# Mutating a minibinder against a bacterial VapC family toxin

The starting design is a 78-residue minibinder that lays its first helix across a VapC family toxin from a type II toxin-antitoxin system. All structures and binding outcomes here are computed, not measured.

Target: MTFLVEALSKHLAPRTEVRRAGEYATVAEAIAAAQKIVDGFLQQNHVPGMDAKALFSHYRDHGEHPFIFRDDDKTLNVPGFNHVYYAMTRAKELCGGK

Starting binder: GEVETISFSELRVMVAAFRQSKDYSSIRRFLFALVREFRKIDPNAKRVTVEFEGRTYVFELTPEMVKLIEFAARLEEQ

Co-folded model of the target and the binder:
């Protein structure tokens, strides 16, 4: 059993684009890969003094949104990773909890 | 006119997005249109066709695609 990470790189249907980010032997590796996608965008777009809400909103609108699937249950994303929750948490951390 | 194909991978990610967050309103509207057309087709149809925002989209109805569309229909009912 492997875990596939796919990211929405354009998320206005039907003009969506999906990028296959990788396939991993464990859920932990897949989560780490998904987190890296979110972290990369947030770190690249963060400036000192920036409001966490503004950074999160920029990610939501312009960043890649990763999802994780099992290879034996291709219709459902894996529980335990939610890019919205992760991005909100990380944006607050980067902006000093503000 | 213009005819576009949506892959299983693309539809799967759309359904996952819809399940996770209400902020994907454009995806939600497209999935509702797909489910509506899917409910109209012949049980033996090999394709479903969706007209959406001036474009035509075709879905090949493999068993895994059917399962995915049926899952989307259950999400719509909530």
């Amino acid at each position: 059993m492997t875990f596939l990470v796919e990211a929405l790189s354009k998320h206005l249907a039907p003009r969506t684009e999906v990028r296959r980010a990788g396939e991993y032997a464990t859920v932990a590796e897949a989560i780490a890969a998904a987190q890296k996608i979110v972290d990369g965008f947030l770190q690249q777009n963060h400036v000192p003094g920036m409001d966490a809400k503004a950074l999160f909103s920029h990610y939501r609108d312009h960043g890649e949104h990763p999802f994780i699937f099992r290879d034996d249950d291709k219709t459902l994303n894996v529980p335990g990773f939610n890019h919205v929750y992760y991005a909100m948490t990380r944006a607050k951390e980067l902006c000093g909890g503000k | 006119g213009e005819v576009e194909t949506i892959s299983f991978s693309e539809l799967r990610v759309m359904v996952a997005a819809f399940r996770q967050s209400k902020d994907y309103s454009s995806i939600r509207r497209f999935l509702f249109a797909l489910v509506r057309e899917f409910r109209k087709i012949d049980p033996n149809a090999k394709r479903v066709t969706v007209e959406f925002e001036g474009r035509t989209y075709v879905f090949e109805l493999t068993p895994e695609m059917v399962k995915l569309i049926e899952f989307a229909a259950r999400l719509e009912e909530q």

On the binder's helix 1, Val13, Ala16 and Ala17 cover a hydrophobic patch around the target's Phe67, while Arg12 forms a salt bridge with the target's Glu6. The binder's Gln20 and Tyr24 hydrogen-bond near target His83. Helix 2 and two strands meet the target loop around Pro14, and helix 3 rests against target Thr75 and Leu76. Each mutant is built on and compared with the current lead, initially this design.

## Q20W/I27T/L68I

Q20W/I27T/L68I is expected to reduce affinity. Binder Gln20 had hydrogen-bonded to target Asn82 and His83, and bulky tryptophan may suit that polar site poorly. The other mutations alter hydrophobic contacts with target Ala13, Thr16 and Thr75. The mutant cannot be placed reliably, so the cause is uncertain.

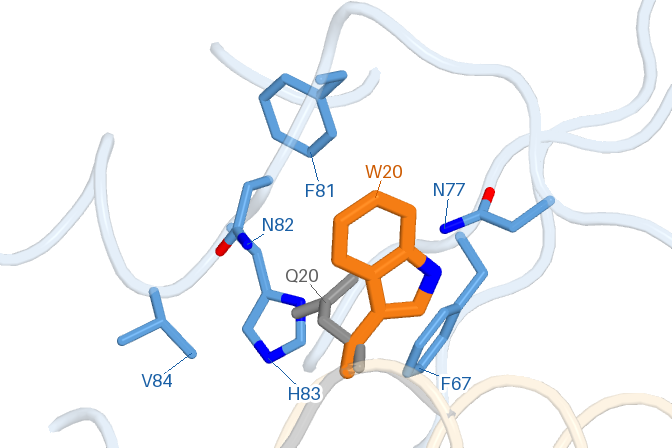
Q20W near target Asn82 and His83, with the old side chain gray, the new one orange and target residues blue. The close-ups each come from a single predicted structure, whose polar contacts are dashed; a bond that most other predictions lack is treated as absent in the text.

## E10D/Y24E

With E10D/Y24E, the modelled interaction gets weaker. Binder position 10 only grazes the target either way. Glutamate at 24 finds a salt bridge with target Lys10 but gives up tyrosine's ring contacts and its hydrogen bonds to target His65 and His83, apparently a poor trade.

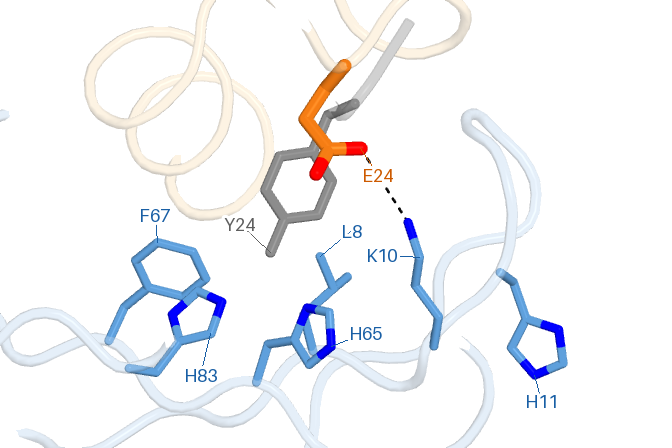
Y24E among target Lys10, His11, His65 and His83.

## R12W/A17E/Y57V

R12W/A17E/Y57V is predicted to destabilize the complex severely. No dependable binding mode emerges. The mutations remove the binder's salt bridge to target Glu6, put a charge where alanine met target Phe67, and take an aromatic ring away from target Pro14. Any of these could contribute.

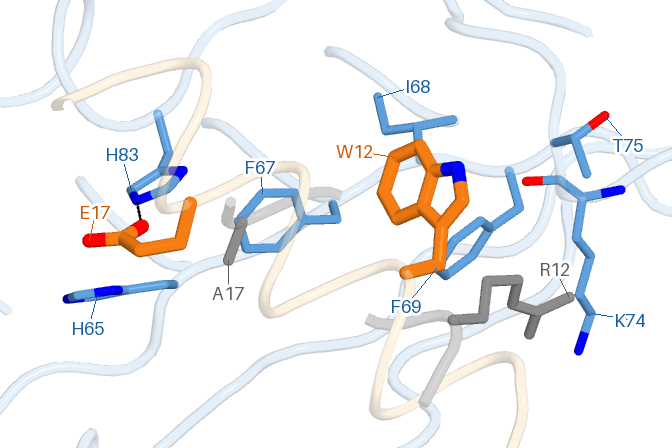
R12W and A17E with target Phe67, Phe69 and Lys74.

## A17R/Y57Q

A17R/Y57Q is predicted to be harmful. The new side chains still touch target Phe67 and Pro14, respectively, but binder Tyr24 loses its hydrogen bonds to target His65 and His83. A long arginine in place of alanine may disturb that neighboring site.

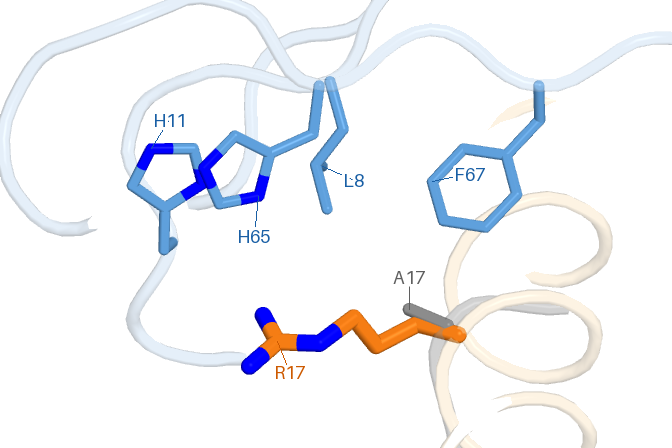
A17R beside target Leu8, His65 and Phe67.

## Q20E/F30L

Q20E/F30L is predicted to be harmless, with no clear gain. Binder Glu20 keeps the hydrogen bond to target Asn82 but not His83, and Leu30 no longer reaches target Pro14 consistently. Binder Ile27 picks up target Leu8, perhaps compensating. The starting design remains the current lead.

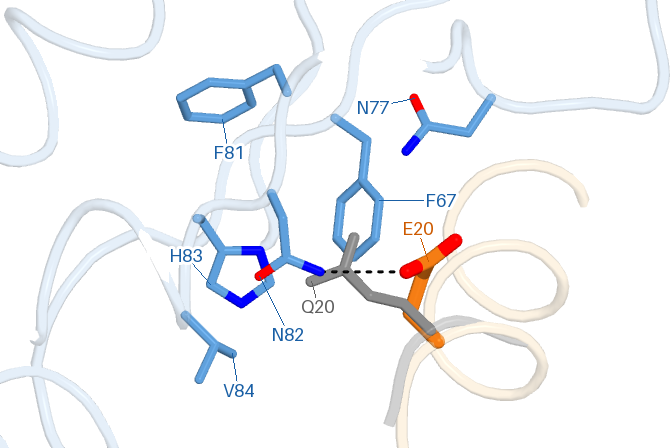
Q20E next to target Asn82 and His83.

## S9R/R12E/R19M

The modelled interaction weakens with S9R/R12E/R19M. Binder Arg9 replaces serine's hydrogen bond to target Glu6 with a salt bridge, and Met19 settles against target Leu76. However, reversing the charge at binder position 12 removes the original salt bridge and the contact with target Phe69, which may outweigh those gains.

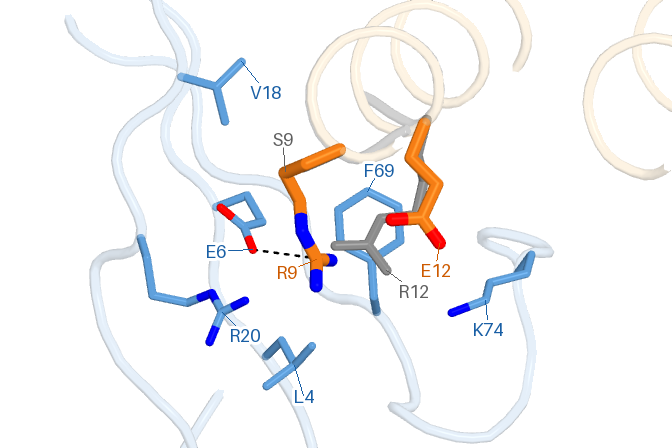
R12E and S9R around target Glu6, Arg20 and Lys74.

## F52D/E76I

F52D/E76I is expected to enhance affinity, and this mutant becomes the current lead. Binder Asp52 touches target Pro14 just as phenylalanine did, and position 76, on helix 3, has no persistent target contact before or after. The contacts do not explain the gain.

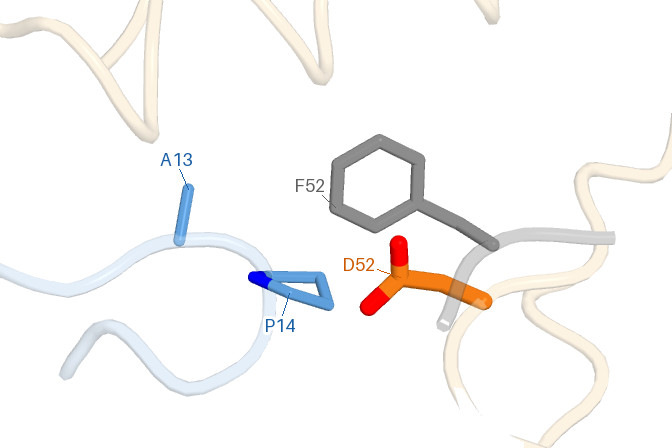
F52D beside target Ala13 and Pro14.

## R12D/Y24Q/R55W

A large drop in affinity is expected from R12D/Y24Q/R55W. The mutant has no trustworthy placement. Tryptophan removes a positive charge near target Arg15, but aspartate brings a negative one toward target Glu6, and glutamine lacks the ring that lay against target Leu8 and His65.

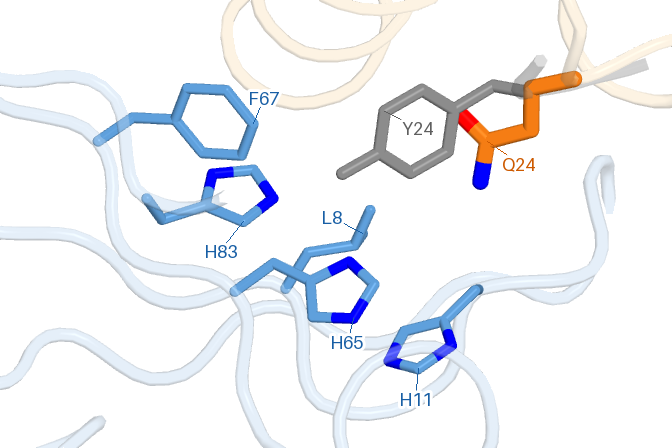
Y24Q near target His65 and His83, with the mutant laid onto the earlier design's pose.

## A16G/F30Y

A16G/F30Y is predicted to be very harmful. Glycine deletes the binder methyl group that met target Phe67 and Phe69, and it tends to loosen helices. Tyrosine adds a hydroxyl to the ring facing target Ala13 and Pro14. Both are plausible costs, but the modelled complex is too uncertain to tell.

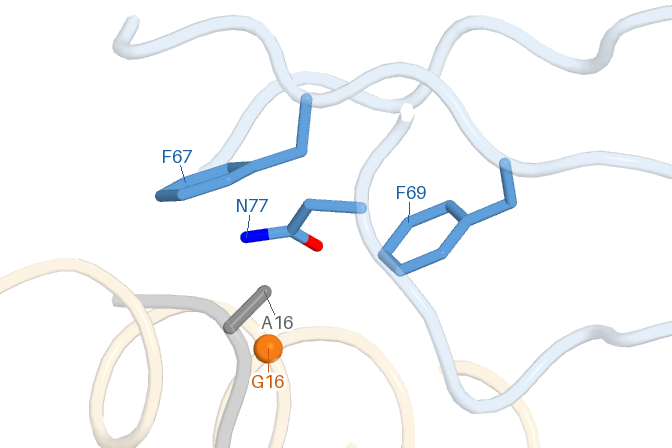
A16G with target Phe67, Phe69 and Asn77.

## R12K/D52F

Under R12K/D52F, the modelled interaction gets much weaker. Binder Lys12 retains the salt bridge to target Glu6 but shifts from target Lys74 to Leu76. The restored Phe52 still touches target Pro14, while binder Ile27 and Phe30 lose target Ala13. Keeping the charge at 12 is not enough here, though undoing F52D may also matter.

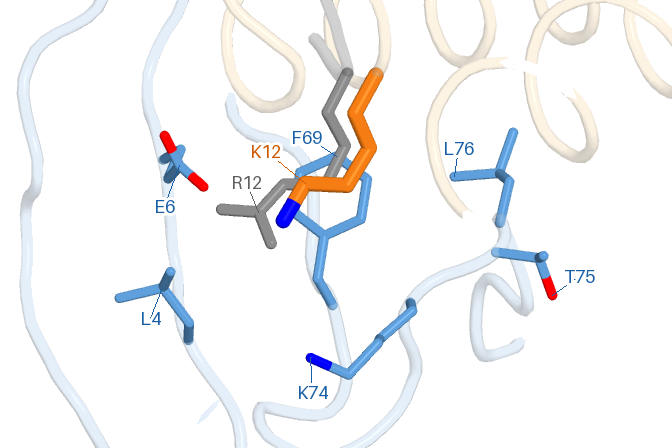
R12K among target Glu6, Phe69, Lys74 and Leu76.

## S9R/V13A/Q20N

S9R/V13A/Q20N is predicted to stabilize the complex greatly, making it the current lead on top of F52D/E76I. Binder Arg9 forms a salt bridge with target Glu6 and touches Val18, despite the like charge of target Arg20 nearby. Unlike in the earlier S9R mutant, binder Arg12 keeps its own bridge, and it gains a hydrogen bond to the backbone of target Lys74.

Binder Asn20 hydrogen-bonds to target Asn77 as well as His83, and makes a backbone hydrogen bond with Asn82. Binder Ala13 keeps only target Leu8 from valine's broad footprint. The shorter side chains at 13 and 20 may let helix 1 seat better, but no mutation is isolated.

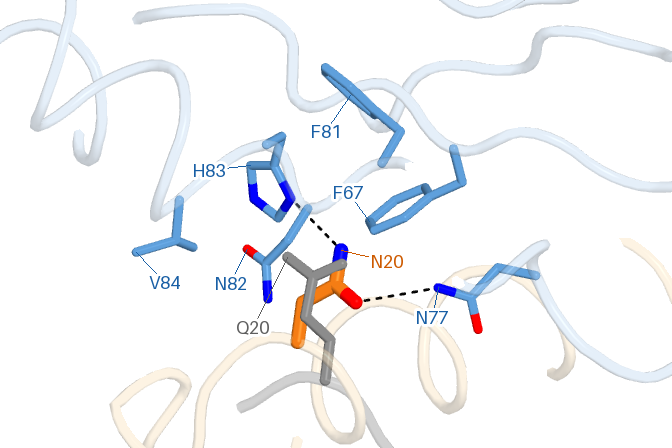
Q20N among target Asn77, Asn82 and His83.

## F30Y/K67L

F30Y/K67L is expected to reduce affinity sharply. Binder Tyr30 preserves the contacts with target Ala13 and Pro14, although Asp52 slips off that proline. Leucine at binder position 67 loses lysine's salt bridge to target Asp73 and its contact with Thr75. That is the clearest loss, but the earlier F30Y mutant also fared badly.

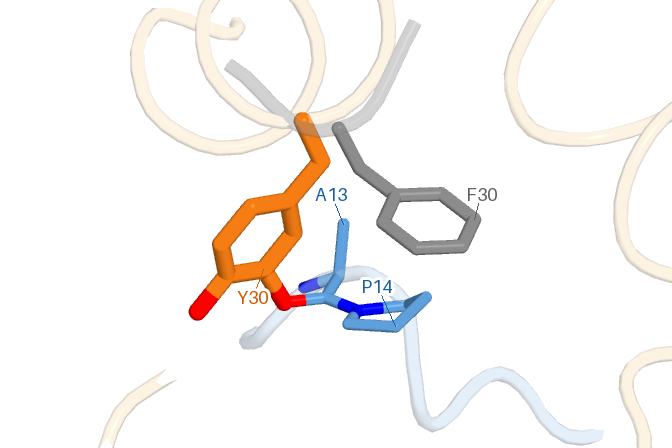
F30Y against target Ala13 and Pro14.

## R12D/A16H/R55Q

For R12D/A16H/R55Q, the prediction is a strongly destabilized complex. Its geometry is unresolved. Binder Asp12 cannot pair with target Glu6, and His16 probably crowds target Phe67 and Phe69 where alanine fitted. Any relief from removing the charge near target Arg15 appears insufficient.

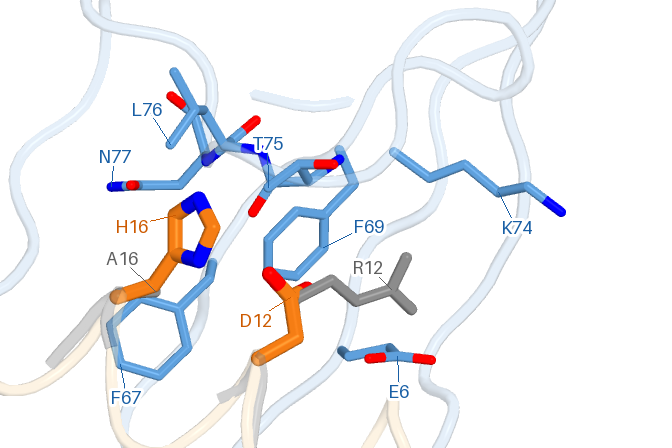
A16H and R12D near target Glu6, Phe67 and Phe69, with the mutant laid onto the earlier design's pose.

## F8W/A13V/R19N

F8W/A13V/R19N makes the modelled interaction far weaker. Binder Trp8 leaves target Lys74 and merely brushes Asp73, and Asn19 loses arginine's hydrogen bonds to target Asn77. Binder Val13 regains target Val18, Phe67 and Phe69, yet Arg12 loses its backbone partner at target Lys74. Broader hydrophobic contact seemingly cannot offset these losses.

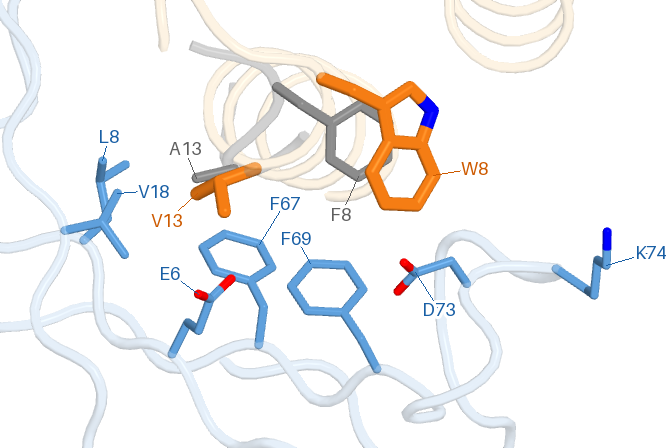
A13V and F8W with target Leu8, Phe67, Phe69 and Lys74.

## Y24L/Y57G

Y24L/Y57G is predicted to do substantial harm. The model gives no credible docking. Leucine cannot make tyrosine's hydrogen bonds to target His65 and His83, while glycine leaves no side chain for target Pro14 and may weaken the binder's strand.

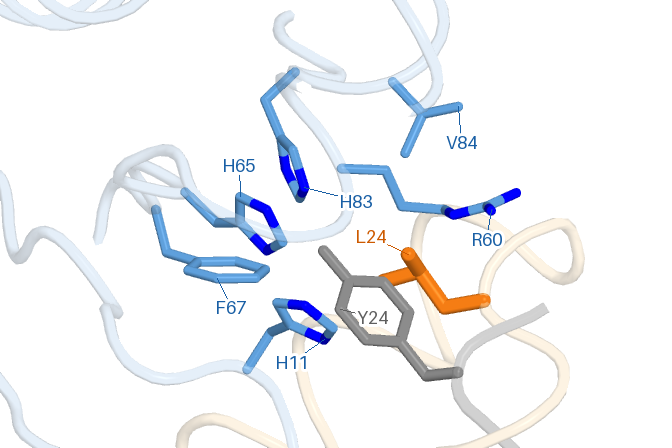
Y24L near target His65 and His83.

## R12W/M14Y

With R12W/M14Y, expected affinity falls steeply. Again the binder's position is uncertain. Tryptophan forfeits the salt bridge to target Glu6, and a rigid tyrosine may fit less well than flexible methionine against target Ala13, Pro14 and Thr16.

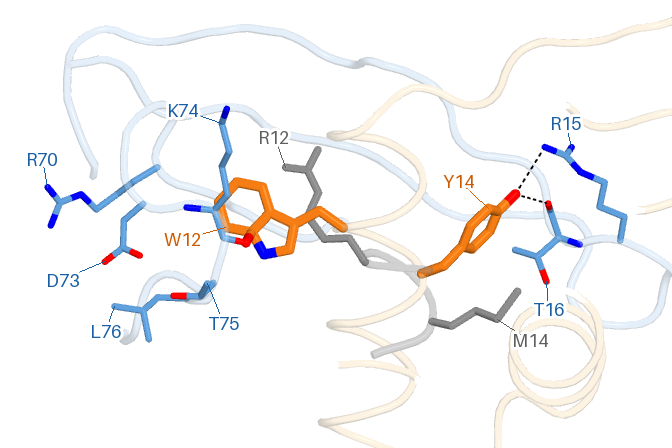
R12W and M14Y with target Arg15, Thr16 and Lys74.

## The resulting design

The best design overall carries S9R/V13A/Q20N/F52D/E76I. It has a confidently modelled interface and is predicted to bind much more strongly than the start.

Final binder: GEVETISFRELRAMVAAFRNSKDYSSIRRFLFALVREFRKIDPNAKRVTVEDEGRTYVFELTPEMVKLIEFAARLIEQ

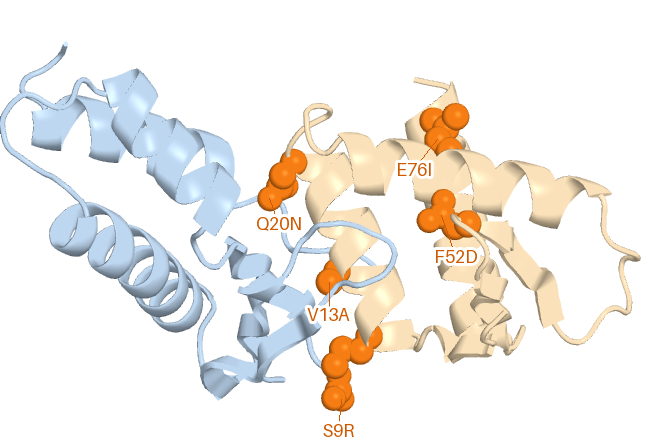
The final complex, with the target pale blue, the binder pale orange and side chains that differ from the start as orange spheres.

## What this target wants from a binder

The predictions favor a helix 1 with small side chains over the target's hydrophobic patch and polar ones at its edges. Since mutations always came in groups, each preference is an inference.

On the binder, they favor alanines at 13, 16 and 17, facing target Leu8, Phe67 and Phe69, and arginines at 9 and 12 for target Glu6. Binder Arg19, Asn20 and Tyr24 supply hydrogen bonds across target His65, Asn77, Asn82 and His83. Further out, the favored design keeps Met14, Phe30, Asp52 and Tyr57 around target Pro14, Phe8 against target Lys74, and Lys67 paired with target Asp73. Binder Ile76 came with a predicted gain but has no evident interface role.

The predictions argue against replacing binder Arg12, even with lysine, or either Tyr24 or Tyr57. They also disfavor glycine or histidine at 16, charge at 17 and tyrosine at 30.